# Side-chain changes in a minibinder for a cytidyltransferase-like protein

The target is the cytidyltransferase-like domain-containing protein from Candidatus Marsarchaeota.

Target sequence: MKSATGGTFAIIHKGHTKLFYECVKRNTNVTVGVTLFPLVEKYHPVPSFEIRSYNVKKFFITNFNIEPEIFPLKDHYGPVIFEKDYSYLITSEENLPYACEINKIRISKGFSPVTIIVVETVRAFDGRPISTTRILNGEINIDGEPLNHYVGECQW

Starting binder sequence: SEDEKLIKQIDKVMDDFENGDKTKESNAKSLEAMEKLLMRAKNSKKVKKRFGEGGLEDKLTEMAAAYLKQ

Modelled complex:
């Protein structure tokens, strides 16, 4: 049986690591979908697919001593709509609608629905979500802690 | 035109991928080159029409899969 999660992972931060921990807790083989640039939406300046997939693989090996399967995502559904073997789908609150649609597609194909595990949004020191954009703009670090000279909503 | 230049470059990257030695390094270079070209072409209707709806995404997926199998 397999567990899946997915994302862009431009910079792996605490929100992503919470998803990864929930995957590992299922005690299954793990698939991590990594987005390709057309799906990376808006074509942000982000690392290449090979760098992002390498960083995910390295994180799993370093922190969990397991090697995940990487799946190149061209859409929001990934392998979970094509393979019966998935039991768990770990998703963010933001992506829950896509997870629900995945189960509708699975049922229409005669597959069992996956168990959807929703990970609560991880928030920074200021109560707002941790995001790659905020890290790139120098507001917070990967743990959501403030960087030097940032207090509240202003940067000096 | 800029669109014609992009189409020519995309065609070249596809040809290099098909005719290359399929090493992990070669596949990574082709994948990165294609990703950069698609970023430049993201708003071009002429480039999108040339390769068909979803055609470039399918090719990019193929290139990513080849890279991952190394």
């Amino acid at each position: 049986m397999k567990s899946a999660t997915g994302g862009t992972f431009a910079i792996i931060h605490k929100g992503h690591t919470k998803l990864f921990y929930e995957c590992v807790k299922r005690n299954t083989n793990v698939t991590v979908g990594v987005t390709l640039f057309p799906l990376v939406e808006k074509y942000h300046p982000v690392p290449s697919f090979e760098i992002r997939s390498y960083n995910v693989k390295k994180f799993f090996i370093t922190n969990f001593n397991i090697e995940p399967e990487i799946f190149p995502l061209k859409d929001h559904y990934g392998p979970v709509i094509f393979e019966k073997d998935y039991s768990y789908l770990i998703t963010s609150e933001e992506n829950l609608p896509y997870a629900c649609e995945i189960n509708k597609i699975r049922i229409s194909k005669g597959f069992s629905p996956v168990t959807i595990i929703v990970v609560e949004t991880v928030r920074a020191f200021d109560g707002r979500p941790i995001s790659t954009t905020r890290i790139l703009n120098g507001e917070i670090n990967i743990d959501g802690e403030p960087l030097n000279h940032y207090v509240g909503e202003c940067q000096w | 035109s800029e669109d014609e230049k992009l189409i020519k470059q995309i065609d070249k990257v596809m040809d290099d991928f098909e005719n290359g030695d399929k090493t992990k390094e070669s596949n990574a270079k082709s994948l990165e080159a294609m990703e950069k070209l698609l970023m430049r072409a993201k708003n071009s209707k002429k480039v999108k029409k040339r390769f068909g709806e979803g055609g470039l995404e399918d090719k990019l997926t193929e290139m990513a899969a080849a890279y991952l199998k190394q």

All structures and binding outcomes here are computed predictions, not measurements.

## Around the target's Phe49, Glu50 and Lys74

Q: Leu31, on binder helix 2, rests against target Phe49. Is predicted binding better after changing Leu31 to Phe, or not?

A: It is worse, and the variant has no reliable placement on the target. A rigid ring may fit poorly beside Phe49. The starting design remains the running best.

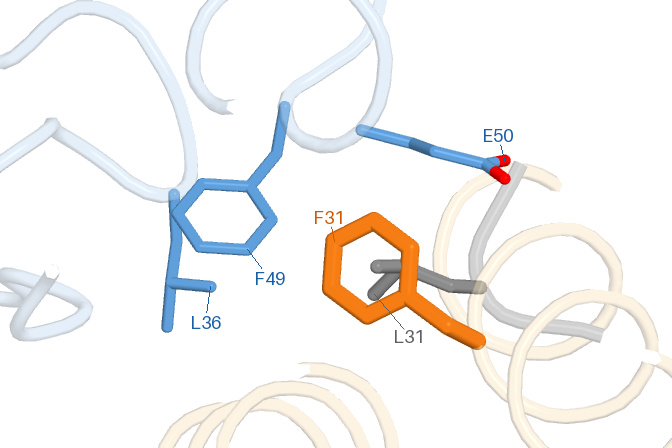
Leu31 to Phe near target Leu36, Phe49 and Glu50, with the old side chain gray, the new one orange and target residues blue. Here and below, any dashes link polar atoms that lie close in one sampled model; the description keeps to bonds found in a majority of the models.

Q: Asp58, on binder helix 4, forms a salt bridge with target Lys74. Does the Asp58 to Trp variant still hold onto the target as well?

A: No, it is predicted to hold on less well, and its position is uncertain. Neutral tryptophan cannot replace the charge pairing, which probably contributes.

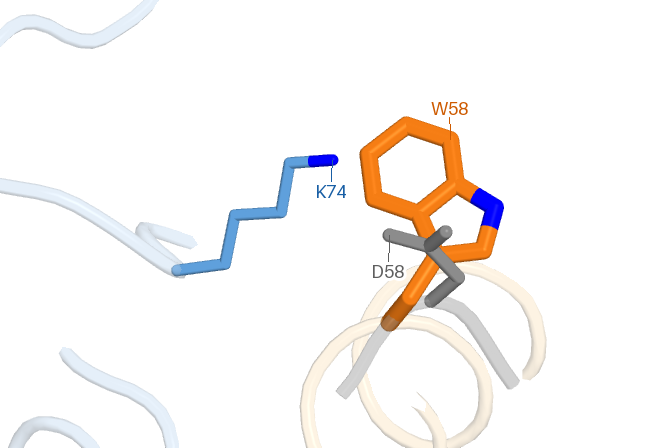
Asp58 to Trp, laid onto the earlier design's pose, beside target Lys74.

Q: Glu35, on binder helix 2, touches target Phe37 and Phe49 and hydrogen-bonds to the Phe49 backbone, but lies near the like charge of target Glu50. Which way does predicted affinity move with Glu35 to Gln?

A: Downward, with no dependable bound structure. Glutamine removes the repulsion, but an amide generally accepts hydrogen bonds less strongly than a carboxylate, and that may matter more here.

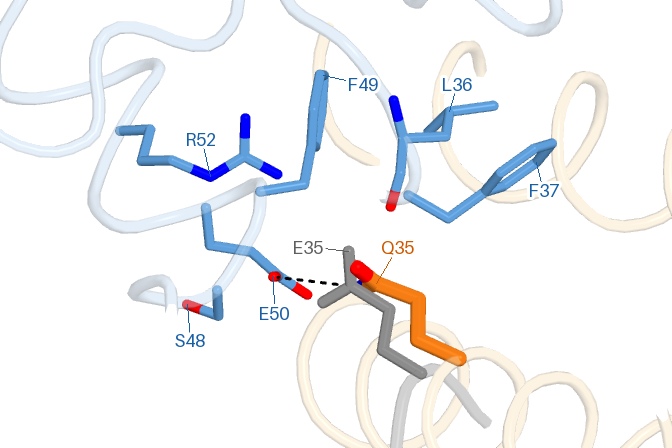
Glu35 to Gln among target Leu36, Phe37, Ser48, Phe49, Glu50 and Arg52.

Q: Lys42, on binder helix 2, grazes the target's own Lys42, while Ala64, on helix 4, sits against target Phe49 and Pro72. Is the variant with Lys42 to Arg and Ala64 to Ser a poorer binder than the running best?

A: Yes, it is modelled as poorer, and its contacts are unclear. A hydroxyl may be unwelcome between two nonpolar rings, but neither change is tested alone.

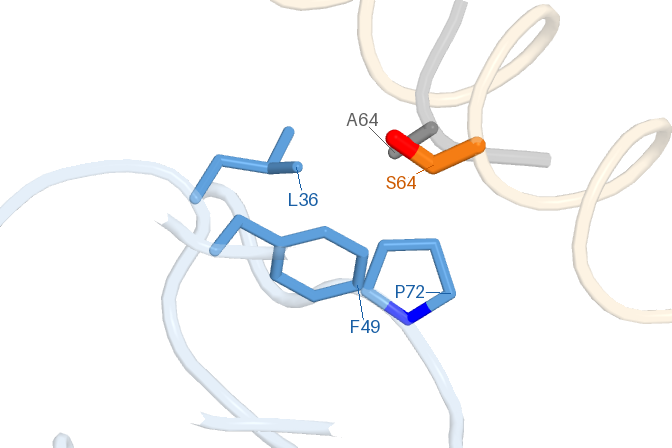
Ala64 to Ser with target Leu36, Phe49 and Pro72.

Q: Glu32, on binder helix 2, puts a negative charge near target Glu50. Is Glu32 to Asn worth pursuing for binding?

A: Yes, it is predicted to bind far better and becomes the running best. Asn32 hydrogen-bonds to Glu50, so the likely gain is a repulsion turned into an attraction. Binder Leu38 and Lys42 also come to rest on target Phe37, while Glu35 leaves that ring.

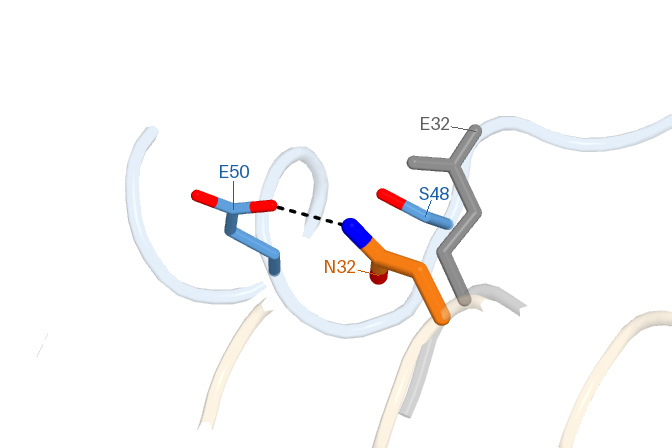
Glu32 to Asn beside target Ser48 and Glu50.

## The target's Leu36 loop and the surface toward Ile70

Q: On binder helix 4, Leu60 touches target Leu36, and Leu68 lies against target Phe49, Ile70 and Pro72. Is binding better after Leu60 to Met together with Leu68 to Trp?

A: No, the prediction is far worse, with no trustworthy arrangement of the complex. Tryptophan may be too bulky for the space leucine fills, though this pair alone cannot assign the blame.

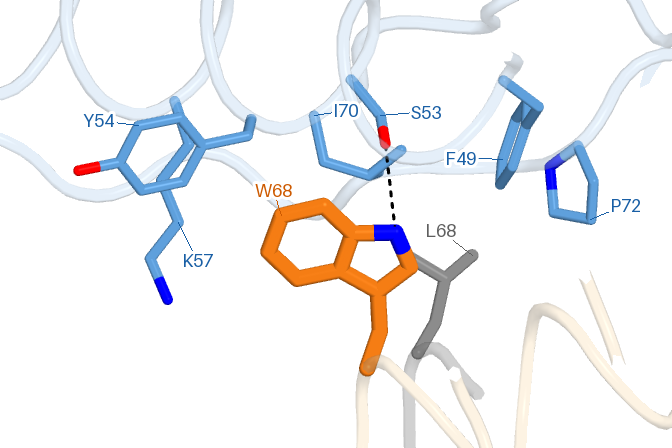
Leu68 to Trp among target Phe49, Ser53, Tyr54, Lys57, Ile70 and Pro72.

Q: With only Leu60 to Met, at the contact with target Leu36, does the binder hold on as well as the running best?

A: No, its modelled hold is weaker. Met60 reaches target Leu36 and Phe37. Binder Leu31 gains contact with target Phe49 and Glu57 with Phe37, but binder Met39 and Lys42 lose Phe37, perhaps an unfavorable trade. The smaller loss suggests that Trp68 adds harm in the paired variant.

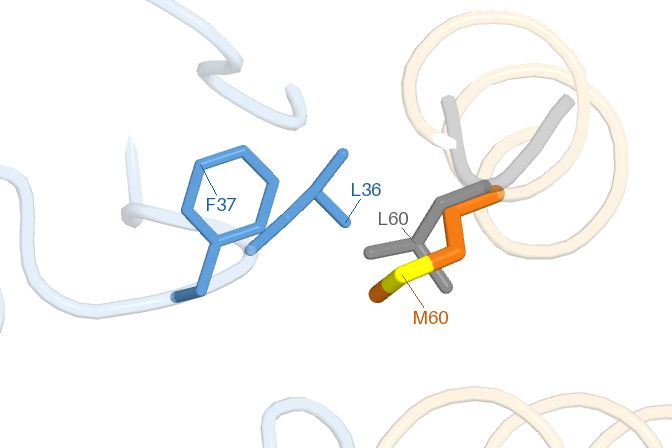
Leu60 to Met with target Leu36 and Phe37.

Q: Glu57, on binder helix 4, leans on target Pro38. In which direction does affinity move with Glu57 to Phe?

A: Computed affinity falls, although Phe57 touches both Phe37 and Pro38 in the target loop. The contacts do not explain the loss.

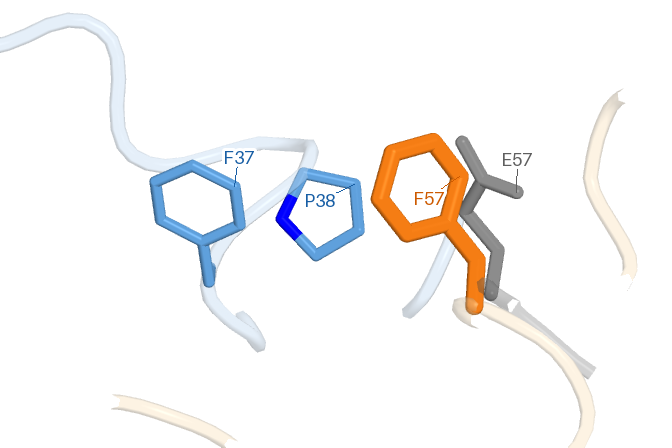
Glu57 to Phe beside target Phe37 and Pro38.

Q: Binder Leu60 still meets target Leu36, and Leu68 meets target Phe49, Ile70 and Pro72. Does combining Leu60 to Tyr with Leu68 to Trp give a poorer binder than the running best?

A: Yes, a far poorer one by prediction. Tyr60 keeps the Leu36 contact. Trp68 spreads over target Phe49, Ser53, Tyr54, Lys57 and Ile70 and hydrogen-bonds to Ser53, but leaves Pro72, while binder Glu35 stops packing against Phe49. The large ring may disturb how the helices sit despite its wider reach, although Tyr60 could share the blame.

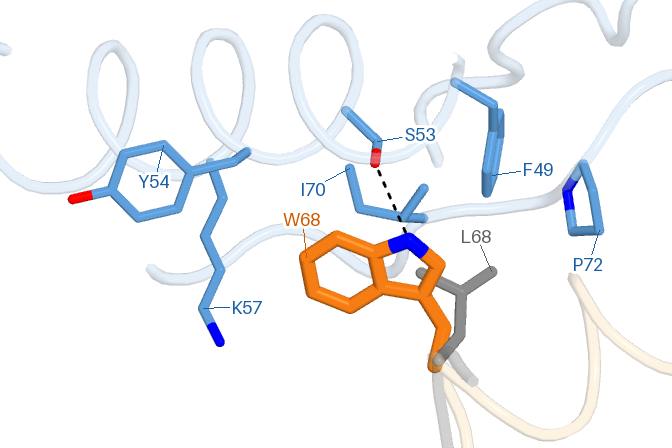
Leu68 to Trp with target Phe49, Ser53, Tyr54, Lys57, Ile70 and Pro72.

Q: In the running best, Leu31 only brushes target Phe49, and Leu60 rests on target Leu36. Is Leu31 to Met plus Leu60 to Phe worth pursuing?

A: Yes, it is expected to bind better, and both changes are carried forward. Met31 lies against target Phe49 and Glu50, and Phe60 against target Leu36 and Phe37. Flexible methionine may settle where a ring fits poorly, while Phe60 offers Phe37 an aromatic partner. Neither change can be credited separately.

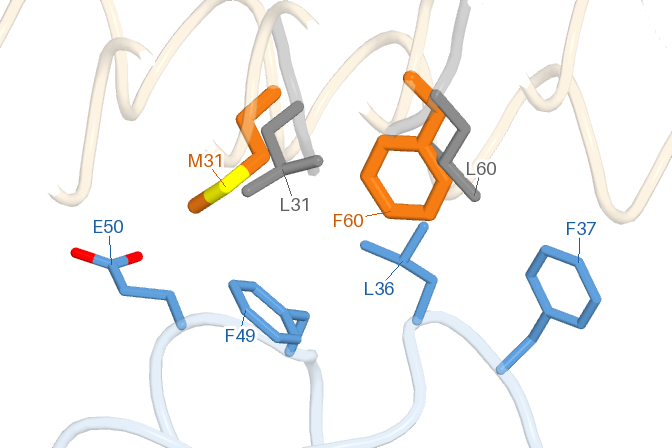
Leu60 to Phe and Leu31 to Met with target Leu36, Phe37, Phe49 and Glu50.

Q: Thr61, on binder helix 4, also touches target Leu36. Does Thr61 to Val improve binding, or not?

A: It does not; predicted binding is worse. Val61 touches target Leu36 and Lys74. A methyl in place of a hydroxyl may be a less suitable neighbor for the charged lysine.

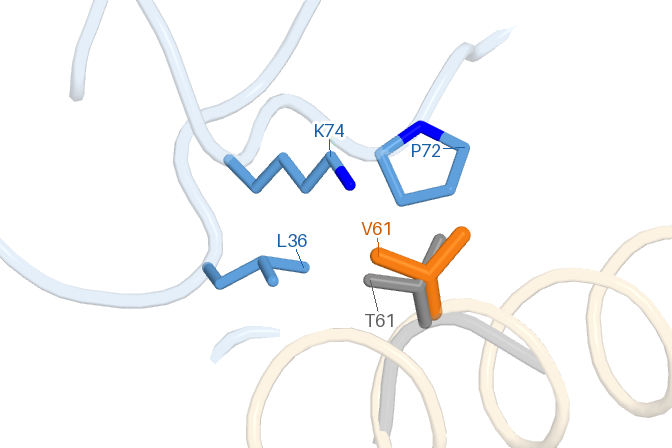
Thr61 to Val near target Leu36, Pro72 and Lys74.

Q: Leu38, on binder helix 2, lies against target Phe37. Does the Leu38 to Tyr variant keep as good a hold on the target?

A: Yes, and its predicted hold is even better, making it the running best. Tyr38 keeps the same partner, while binder Thr61 loses contact with target Leu36. Ring-to-ring packing with Phe37 is a plausible reason for the gain.

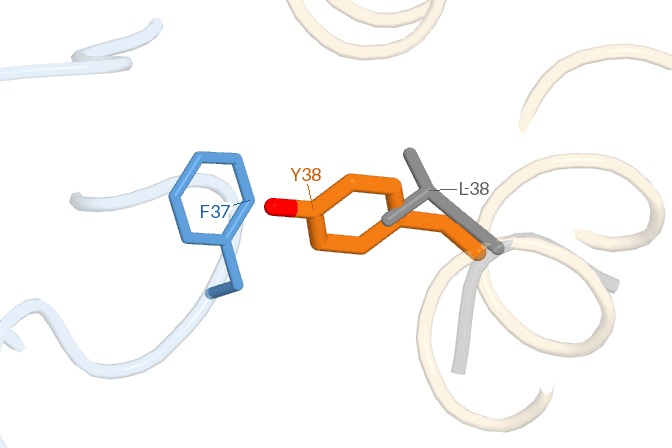
Leu38 to Tyr beside target Phe37.

## Between the target's Phe37 and Arg52

Q: Binder Glu35 now packs against target Ser48 and Phe49, hydrogen-bonds to the Phe49 backbone and forms a salt bridge with target Arg52. Where does affinity go with Glu35 to Leu?

A: Sharply downward in the prediction, and the binder cannot be placed with confidence. Leucine's side chain can make neither the hydrogen bond nor the salt bridge, which probably explains the drop.

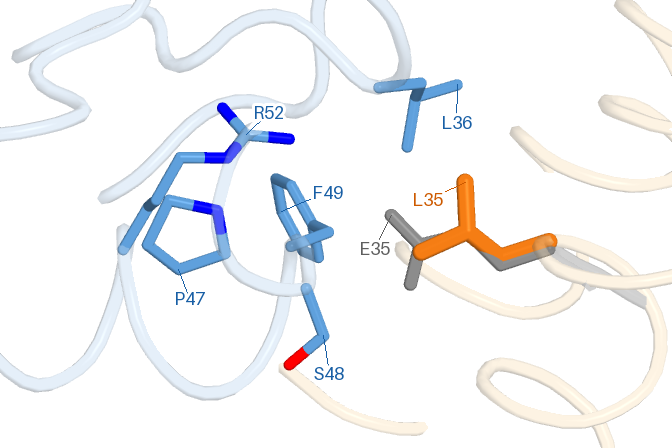
Glu35 to Leu, laid onto the earlier design's pose, with target Leu36, Pro47, Ser48, Phe49 and Arg52.

Q: Glu35 to Phe puts a ring at the same binder position, facing target Ser48, Phe49 and Arg52. Is this a poorer binder than the running best?

A: Yes, it is computed to be far poorer, again without a reliable bound structure. Glutamine, leucine and phenylalanine all lose here, suggesting that the site depends on the carboxylate.

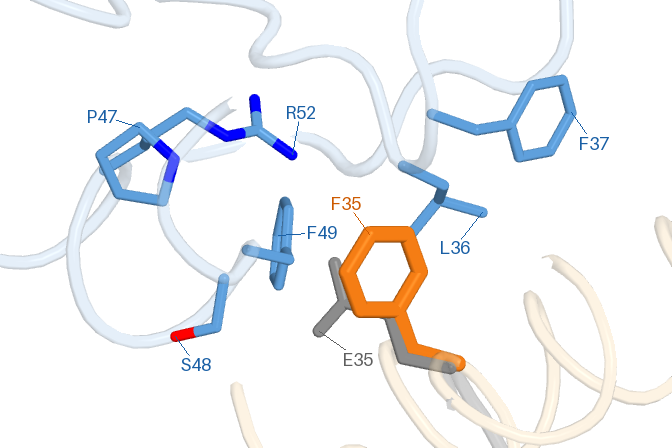
Glu35 to Phe, laid onto the earlier design's pose, with target Leu36, Phe37, Pro47, Ser48, Phe49 and Arg52.

Q: Binder Ala64 sets its methyl against target Phe49 and Pro72. Is Ala64 to Arg worth taking further?

A: No, it is predicted to bind far worse, and its placement is doubtful. A long, charged side chain probably finds no room in this nonpolar spot. The earlier loss with Ser64 is consistent with a preference for a small nonpolar group.

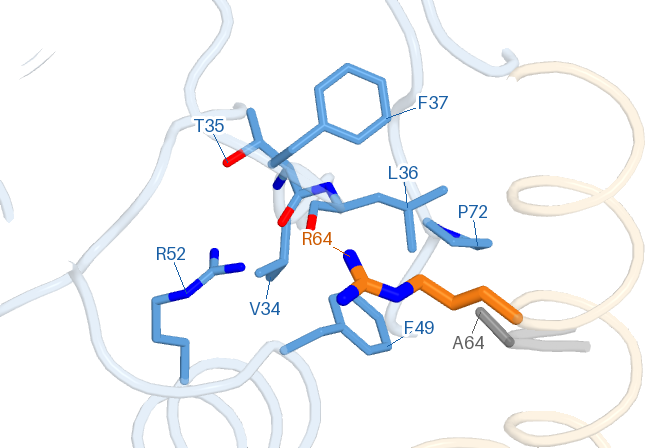
Ala64 to Arg, laid onto the earlier design's pose, among target residues including Leu36, Phe49, Arg52 and Pro72.

Q: Met39, on binder helix 2, makes only glancing contact with target Phe37 and Pro38. Is binding better after Met39 to Glu?

A: No, modelled binding is worse. Glu39 just grazes Phe37, and binder Glu35 loses its salt bridge with target Arg52. A second negative charge one helical turn from Glu35 may unsettle that pairing.

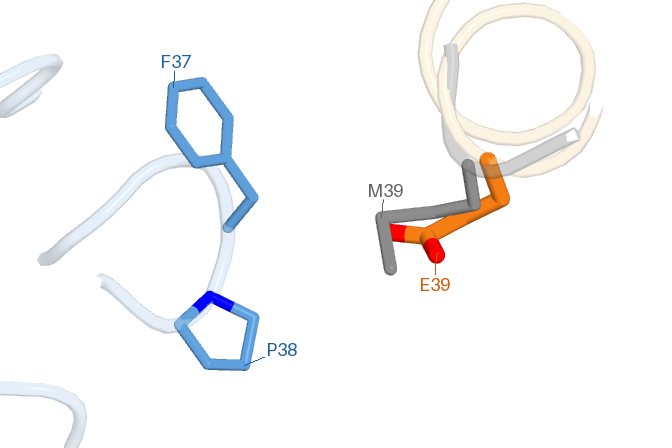
Met39 to Glu near target Phe37 and Pro38.

Q: Binder Glu57 now rests on target Phe37. Does the Glu57 to Met variant hold on as well as before?

A: No, it is expected to hold on less well. Met57 touches target Leu36, Phe37 and Lys74, but the bridge between binder Glu35 and target Arg52 is again lost, which may outweigh the added packing. As with Phe57, more nonpolar contact here brings no benefit.

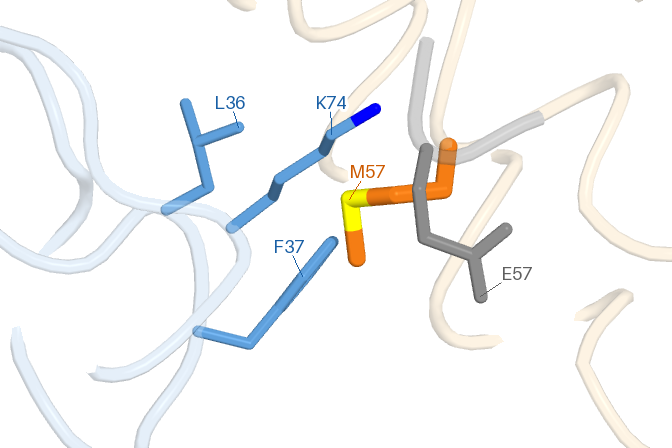
Glu57 to Met with target Leu36, Phe37 and Lys74.

## The whole interface

The best design overall carries Leu31 to Met, Glu32 to Asn, Leu38 to Tyr and Leu60 to Phe. It is predicted to bind far better than the start, with a confidently modelled interface.

Final binder sequence: SEDEKLIKQIDKVMDDFENGDKTKESNAKSMNAMEKLYMRAKNSKKVKKRFGEGGLEDKFTEMAAAYLKQ

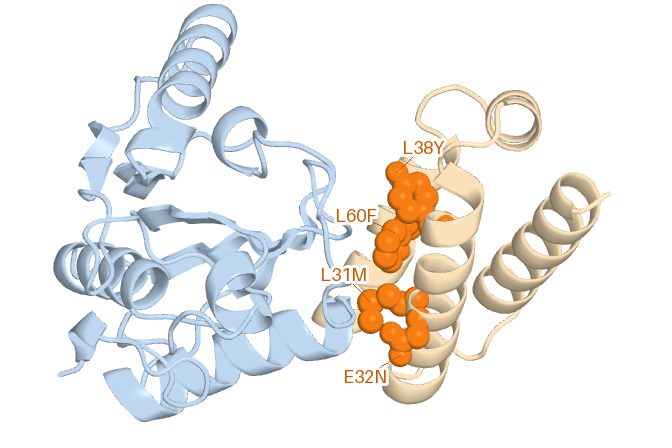
The final complex, with the target pale blue, the binder pale orange and the side chains that differ from the start as orange spheres.

On binder helix 2, the predictions favor glutamate at 35 for the target's Phe49 backbone and Arg52, and a neutral hydrogen-bonding asparagine at 32 for target Glu50. They also favor tyrosine at 38 against target Phe37. Methionine at 31, on target Phe49 and Glu50, is favored as a pair with phenylalanine at 60, on target Leu36 and Phe37.

Elsewhere on helix 4, they favor a small alanine at 64 and a leucine at 68 over the target's nonpolar patch of Phe49, Ile70 and Pro72, and an aspartate at 58 for target Lys74. Binder Tyr67 lies against target Glu50, but no variant tests it.

The predictions disfavor a negative charge at binder position 32 or 39, losing the charge at 35 or 58, phenylalanine at 31, arginine at 64 and probably tryptophan at 68. They also disfavor methionine at 60 and the nonpolar replacements tried at 57 and 61. Touching more of the target does not by itself improve predicted binding, especially when Glu35 gives up a contact in exchange.